User: The target is a bacterial DNA-binding transcriptional regulator of the MarR family.

Target sequence: MANKLQHEIKQGRPFSSLEQEAALNIQRTADDLQRTFAKLIKPFGITPTQYNVLRILRGAAQTGLRCAEISERQISREPDITRLIDRLQRLKLVRRKRDPQDRRVVHNYITEEGLEKLAALDPLIGPAIKDQLGHMGDERLSLLIDLLEEARANPSDS

Starting nanobody: EVQLLESGGGEVQPGGSLRLSCAASGSTLSEVLTSWYRQAPGKQREWVSTIFPDGGTYYAESVKGRFTISRDNAKNTLYLQMSSLRAEDTAVYYCARDKDPNPFAVFPDLYWGQGTLVTVKP

Here is the predicted structure of the unmutated complex.
């Protein structure tokens, strides 16, 4: 239905442009997704951003990752990755090890407790994405992906 | 297409042992992390154990020391050796693997088997 966002935020005037309406709808949709996943994850004592970091570190297994490498792999740009990792270490979900060749370099590793937390959450998160977006069907989801990627493209690079 | 088929479930007395198997097709299990999960009636599915491609194994605290996960690469089969079984181990056991071969994916989606029932009689 057209104008759903206008009603949802109780805006009395039409949006000034399609660009404005699209941008605000993207923001609202991202917020709705984040809230859904935060609700599922909160009982496990971590945030969605912390969950994503743990998944990244599980993928690095025995090699571990530096904070900069973790930041490169995130969907959201975390402004203070070091503070986020500090919280995960206090939760005993991450451990740190200094590089023996350079004491300023710290490698981060997921712990067994972190692996257990991910294993408990992973089965809940997968179905939640299907429940939230699956009604659109594959064809429309593929179109949505294309459009979102196009929206992020820099026109001056073409 | 990836298919996972669990077997080896059954009834057992407390203190007994069972070995569960998960035969995979359409995927090479040695290239991805794979796991066992279980679900008791009326409860949420819970993690039991995981084996990584490099052979590293991990266990939930409730089964540590009693269960052993292993993988036979030649048979493309995942195993769970269960011993010292207790009433609380009664559940449907599932094998699972991540659909995304890149473990850095933000939102996991899992392949599941159909499950095999383990009943520990009182």
């Amino acid at each position: 239905m057209a104008n759903k966002l206008q009603h949802e935020i109780k805006q009395g005037r039409p949006f000034s442009s399609l660009e404005q309406e699209a941008a605000l709808n993207i923001q609202r949709t991202a917020d709705d997704l984040q809230r859904t996943f935060a609700k599922l994850i909160k009982p496990f004592g971590i945030t969605p951003t912390q969950y994503n970091v743990l998944r990244i570190l599980r993928g690095a297994a025995q090699t571990g990752l530096r904070c900069a490498e973790i930041s490169e792999r995130q969907i959201s740009r975390e402004p203070d990755i070091t503070r986020l990792i500090d919280r995960l270490q206090r939760l005993k979900l991450v451990r740190r090890k200094r590089d023996p060749q350079d004491r300023r370099v710290v490698h981060n590793y997921i712990t067994e407790e972190g692996l257990e937390k991910l294993a408990a959450l992973d089965p809940l998160i997968g179905p939640a994405i299907k429940d939230q977006l699956g009604h659109m069907g594959d064809e429309r989801l593929s179109l949505l992906i294309d459009l979102l990627e196009e929206a992020r493209a820099n026109p001056s690079d073409s | 297409e990836v298919q996972l088929l669990e077997s080896g479930g059954g009834e057992v007395q407390p203190g007994g042992s069972l070995r569960l198997s998960c035969a995979a097709s359409g995927s090479t299990l040695s290239e991805v992390l794979t796991s066992w999960y279980r679900q008791a009636p009326g409860k949420q599915r819970e993690w039991v154990s995981t084996i990584f491609p490099d052979g590293g194994t991990y266990y939930a605290e409730s089964v540590k020391g009693r269960f052993t996960i292993s993988r036979d690469n030649a048979k493309n089969t995942l195993y769970l050796q269960m011993s010292s079984l207790r009433a609380e181990d009664t559940a449907v056991y599932y094998c699972a693997r991540d659909k995304d071969p890149n473990p850095f994916a933000v939102f996991p989606d899992l392949y599941w088997g159909q499950g095999t029932l383990v009943t520990v009689k009182p």

Every structure and binding outcome here comes from prediction, not measurement.

Would the nanobody's T28I, V106P variant be a stronger or a weaker candidate for binding the target?

Expert: Neither; it is predicted to be about equivalent. Position 28, in CDR1, makes no steady contact as threonine or isoleucine. In CDR3, V106 rests against the target's N52 and I75, and proline keeps only I75, which suggests the N52 contact is dispensable. Neither mutation is kept.

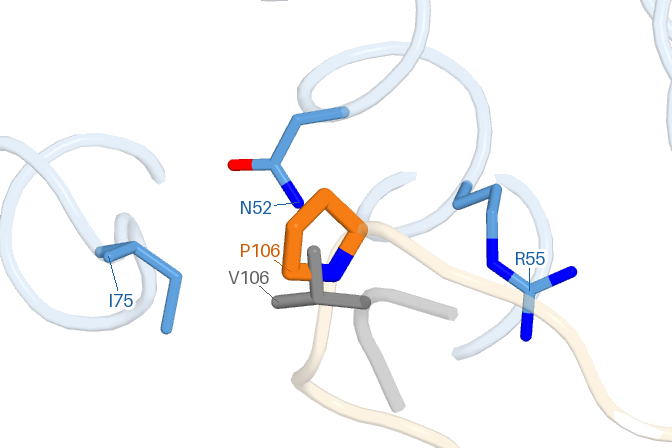
V106P beside target N52, R55 and I75, with the old side chain gray, the new one orange and target residues blue. Dashes in these pictures mark polar contacts in a single prediction; the text goes by what most predictions agree on, which may be fewer bonds.

User: Evaluate D98E with P103Y: better binder, worse binder, or equivalent?

Expert: Equivalent, by prediction. In CDR3, D98 forms a salt bridge with target R55. The longer glutamate also reaches target R58, but comes near the negative charge of target D122, which may cancel the gain. P103 lies against target G59, whereas tyrosine only grazes R55. The starting design stays.

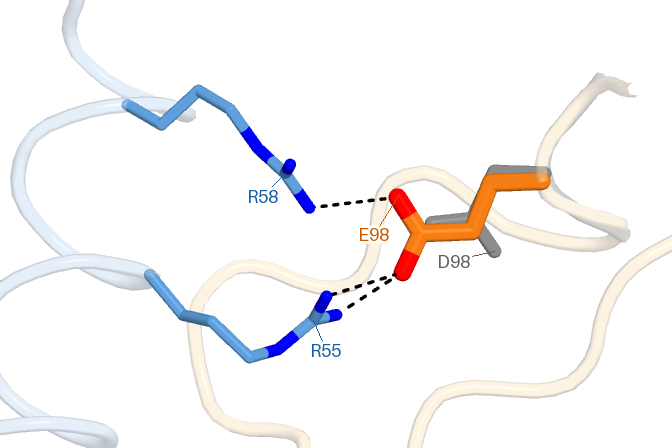
D98E with target R55 and R58.

User: Is Y58T with Y59L an upgrade over the best design so far?

Expert: No, it's a predicted downgrade, and both are dropped. In CDR2, Y58 leans on target E112 and L115, while Y59 just brushes E112. The variant cannot be placed reliably, so its contacts are unknown. Threonine may be too small to replace the ring at 58, but the two effects cannot be separated.

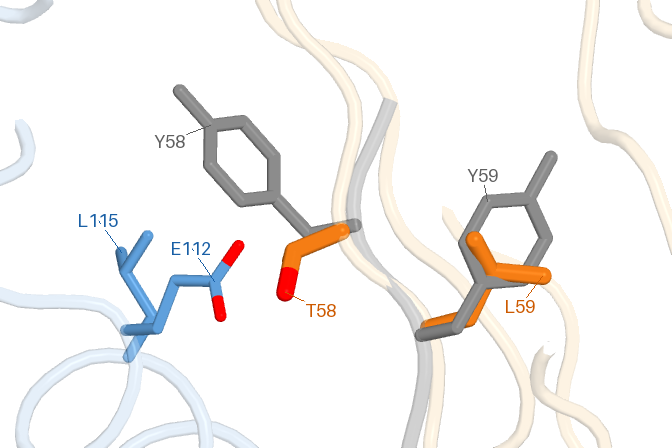
Y58T and Y59L with target E112 and L115.

User: Would L33M with P108M make a stronger or a weaker candidate?

Expert: Stronger, the prediction suggests. In CDR1, L33 hardly reaches target R58, while the longer, flexible methionine settles against it. In CDR3, M108 keeps proline's contacts with target R55 and D122 but gives up Y51 and I125. The binder's F107 also gains a backbone hydrogen bond to target R55, and its F52 leaves target L115. Either mutation could be responsible, and both enter the best design so far.

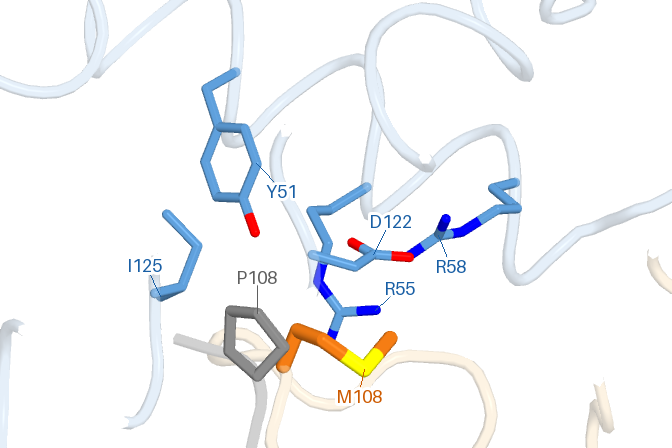
P108M with target Y51, R55, R58, D122 and I125.

User: Evaluate D109H with L110H: better, worse, or equivalent?

Expert: A far worse binder, as modelled, so neither is kept. In CDR3, D109 skims target G126 and L110 sits against target D122. With both histidines, no dependable binding position emerges. Replacing leucine with a polar ring may spoil the fit, though losing the charge at 109 could also matter.

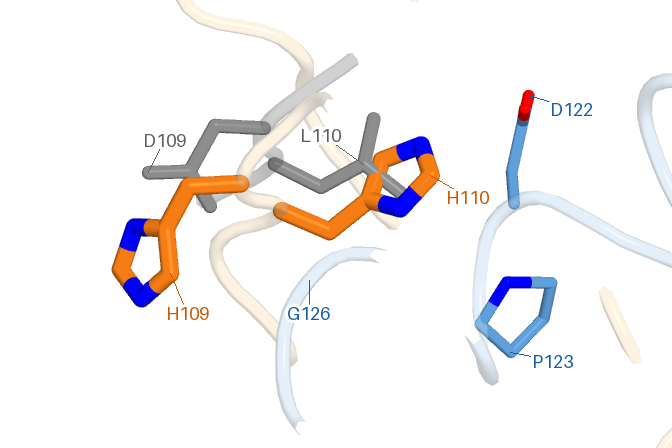
L110H and D109H with target D122, P123 and G126.

User: Is F104P with D109E an upgrade?

Expert: No, it's computed to be a downgrade, and it is set aside. F104, in CDR3, spreads its ring over target G59, A60 and R73, while D109 is only marginally in contact. The variant's placement is uncertain. Proline removes that broad surface and constrains the backbone, a plausible cause, although D109E may contribute.

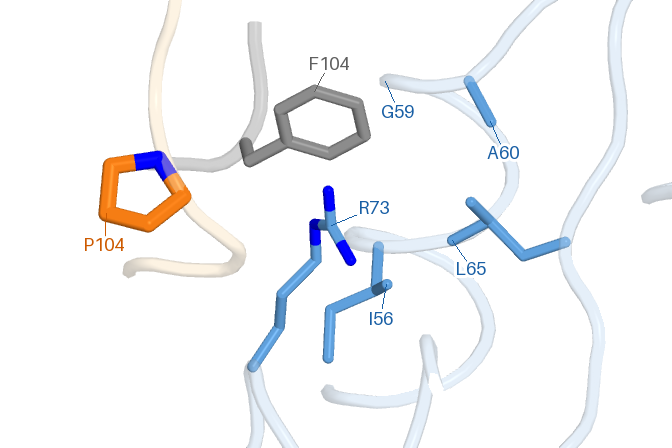
F104P, with the variant laid onto the earlier design's pose, beside target I56, G59, A60, L65 and R73.

User: Would D54N be a stronger or a weaker candidate?

Expert: Neither; predicted binding is about the same. This CDR2 residue lightly touches target A61 and Q62 in either form, so its charge seems unimportant. The binder's Y58 gains a hydrogen bond to target Q62 without evident benefit, and D54 stays.

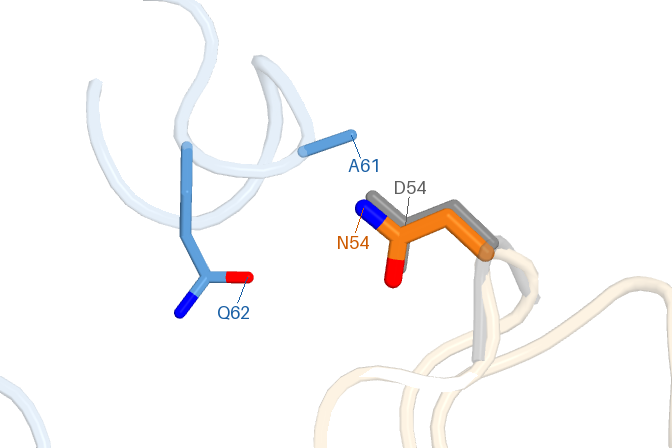
D54N with target A61 and Q62.

User: Evaluate F52Q with V106E: better, worse, or equivalent?

Expert: Far worse, by prediction. F52, in CDR2, lies against target R58. V106 contacts target I75, and its backbone hydrogen-bonds to target R55. The variant finds no convincing fit. Both mutations put polar groups where nonpolar ones make contact, and a charge beside isoleucine could be costly, but neither can be blamed alone. Both are discarded.

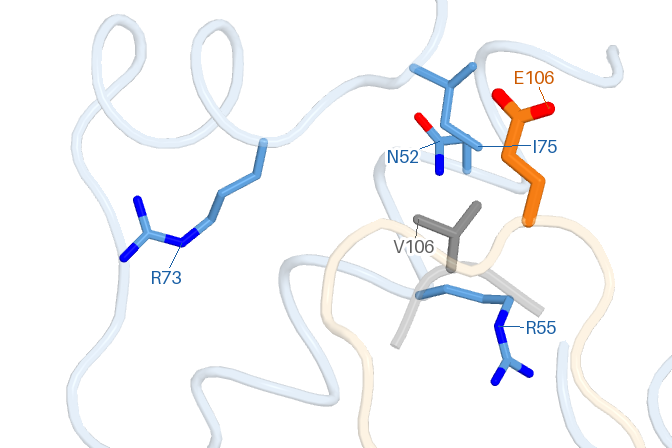
V106E with target N52, R55, R73 and I75.

User: Is F104Y an upgrade over the best design so far?

Expert: No, it's a sideways move in the prediction. Tyrosine still covers target G59 and R73, trading A60 for I56. Elsewhere, the binder's F52 meets target L115 and its D109 meets target G126. Keeping the aromatic ring appears sufficient, with no clear return from the hydroxyl, so F104 remains.

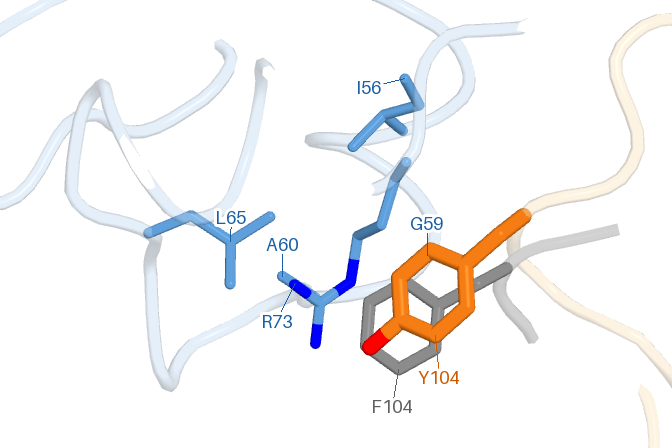
F104Y with target I56, G59, A60, L65 and R73.

User: Would M33N with M108P be stronger or weaker?

Expert: Much weaker, the prediction indicates. M33 rests on target R58, and M108 on target R55 and D122; without them, the binder has no reliable placement. Proline at 108 is already accommodated in the starting design, so suspicion falls especially on the short, polar asparagine at 33, though the reversion may cost something too. Both methionines stay.

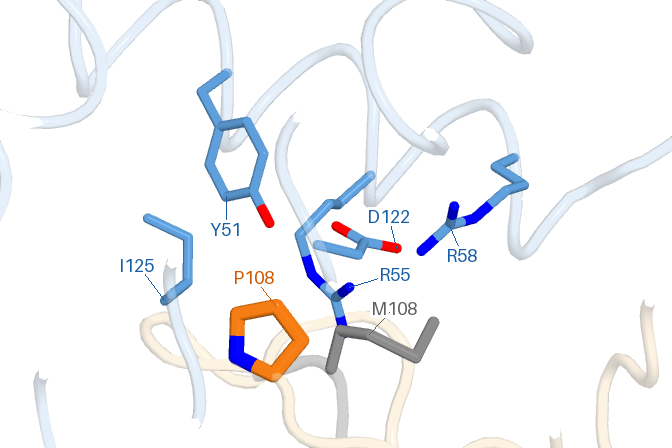
M108P with target Y51, R55, R58, D122 and I125.

User: Evaluate V106F: better, worse, or equivalent?

Expert: Equivalent, as computed. Phenylalanine keeps target I75 and reaches F37 and N52, while the binder's D109 settles against target G126. However, the backbone hydrogen bond from 106 to target R55 is gone, perhaps offsetting the added packing. There is evidently room for a ring, but valine is retained.

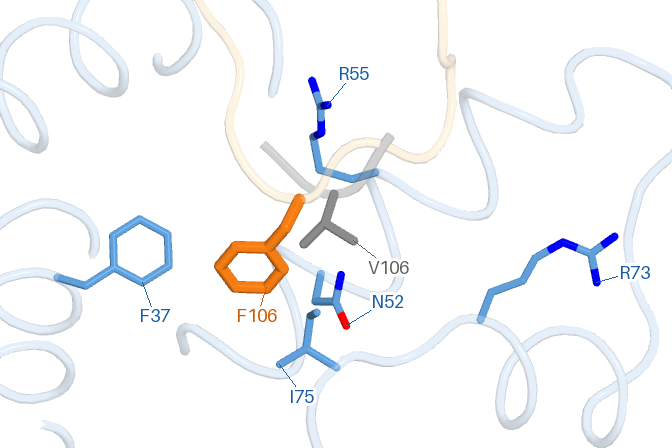
V106F with target F37, N52, R55, R73 and I75.

User: Is G56S an upgrade?

Expert: No, it's a predicted sideways move. Glycine and serine alike only graze target Q62 from CDR2. The binder's D109 gains contact with target G126, while its V106 loses the backbone hydrogen bond to target R55. This peripheral position seems to accept a small side chain without benefiting, and G56 stays.

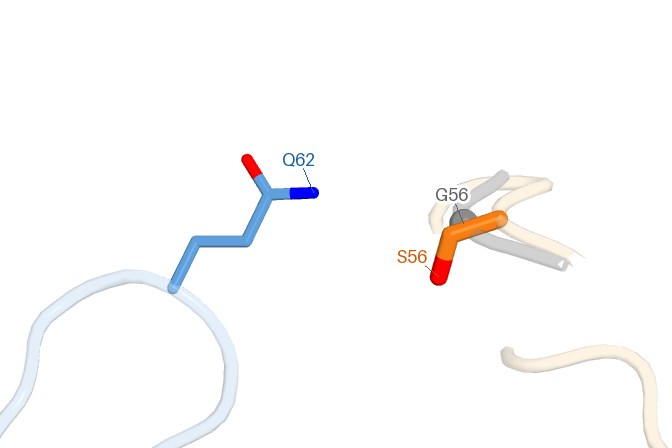
G56S with target Q62.

User: Would M108I be a stronger or a weaker candidate?

Expert: Stronger, according to the prediction. Methionine contacts target R55 and D122, whereas isoleucine contacts D122 and I125. Its branched, less flexible side chain may nestle better against the nonpolar I125. Proline also reaches that residue in the starting design, so shape probably matters beyond the contact itself. As the only mutation, M108I earns the credit and joins the best design so far.

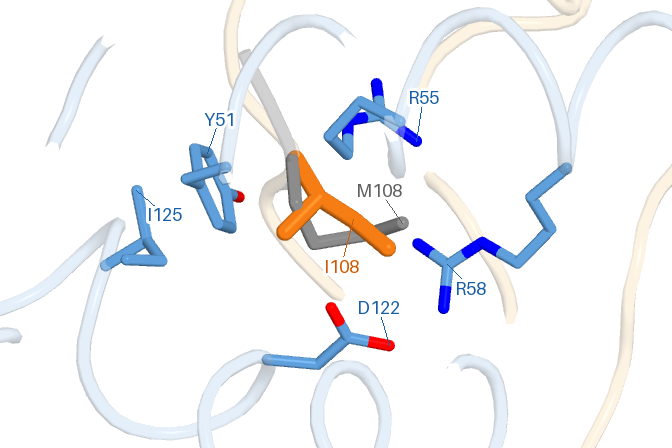
M108I with target Y51, R55, R58, D122 and I125.

User: Evaluate Y59K with F107Y: better, worse, or equivalent?

Expert: A better binder, as modelled. Position 59 has no steady contact before or after, and either ring at 107, in CDR3, lies against target F37, I125 and I129. The binder's Y58 gains a hydrogen bond to the backbone of target L115 and loses its contact with E112. That shift might help, but the mutated residues' own contacts do not explain the gain. Both mutations are carried forward.

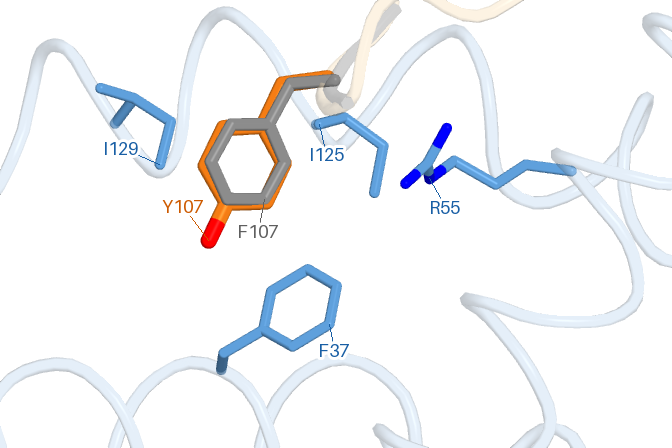
F107Y with target F37, R55, I125 and I129.

User: Is F104E an upgrade over the best design so far?

Expert: No, it's a large predicted downgrade. Here F104 covers target I56, G59, A60 and R73, and its backbone hydrogen-bonds to target R55. Glutamate keeps I56 and R73, even forming a salt bridge with the latter, but loses the rest. The binder's Y58 also trades its bond to target L115 for contact with E112. A charge pair apparently cannot replace the ring's broad coverage, so F104 stays.

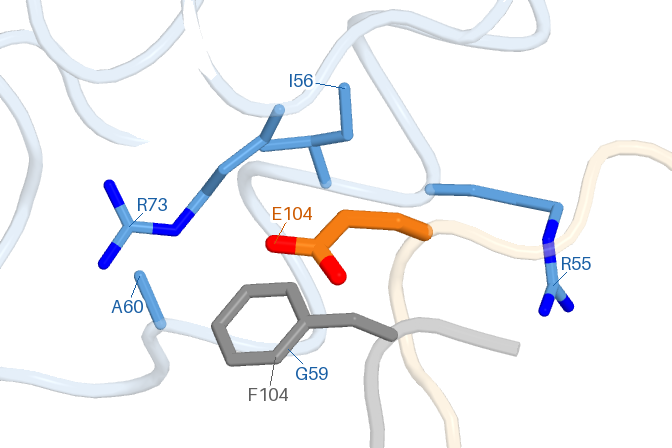
F104E with target R55, I56, G59, A60 and R73.

User: Which design comes out best overall?

Expert: The one carrying L33M, Y59K, F107Y and P108I. It is predicted to bind far better than the start, with moderate confidence in the modelled interface.

Final sequence: EVQLLESGGGEVQPGGSLRLSCAASGSTLSEVMTSWYRQAPGKQREWVSTIFPDGGTYKAESVKGRFTISRDNAKNTLYLQMSSLRAEDTAVYYCARDKDPNPFAVYIDLYWGQGTLVTVKP

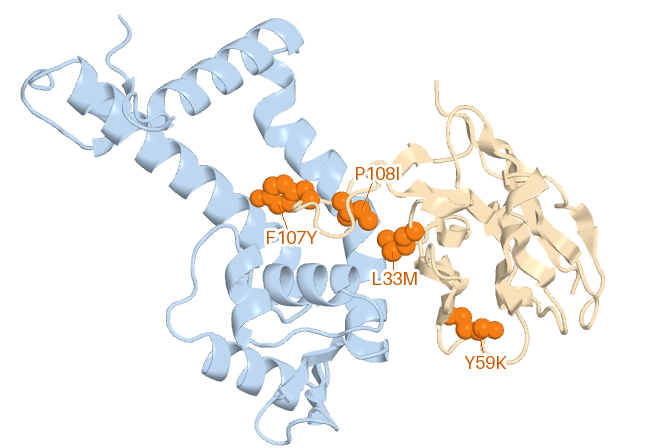
The final complex, with the target pale blue, the binder pale orange and side chains that differ from the start as orange spheres.

User: What does this target want from a binder?

Expert: The predictions favor a CDR3 that lays aromatic and nonpolar side chains against the target's helices. That means phenylalanine or tyrosine at 104 over target G59 and R73, a ring at 107 against target F37, I125 and I129, and isoleucine at 108 beside target D122 and I125. Position 106, next to target I75, accepts valine, proline or phenylalanine.

Outside CDR3, the favored design sets M33 and F52 against target R58, and Y58 against target L115. Its framework residues Y37, W47 and W112 line the target's stretch from E116 to P123, and its K64 pairs with target E112, though no variant tests them.

The predictions argue most directly against glutamate at 104. Proline there, threonine at 58, and polar replacements at 33, 52, 106 and 110 also look unfavorable, though each comes with a second mutation. Overall, they favor preserving broad nonpolar contact over trading it for polar or charged groups.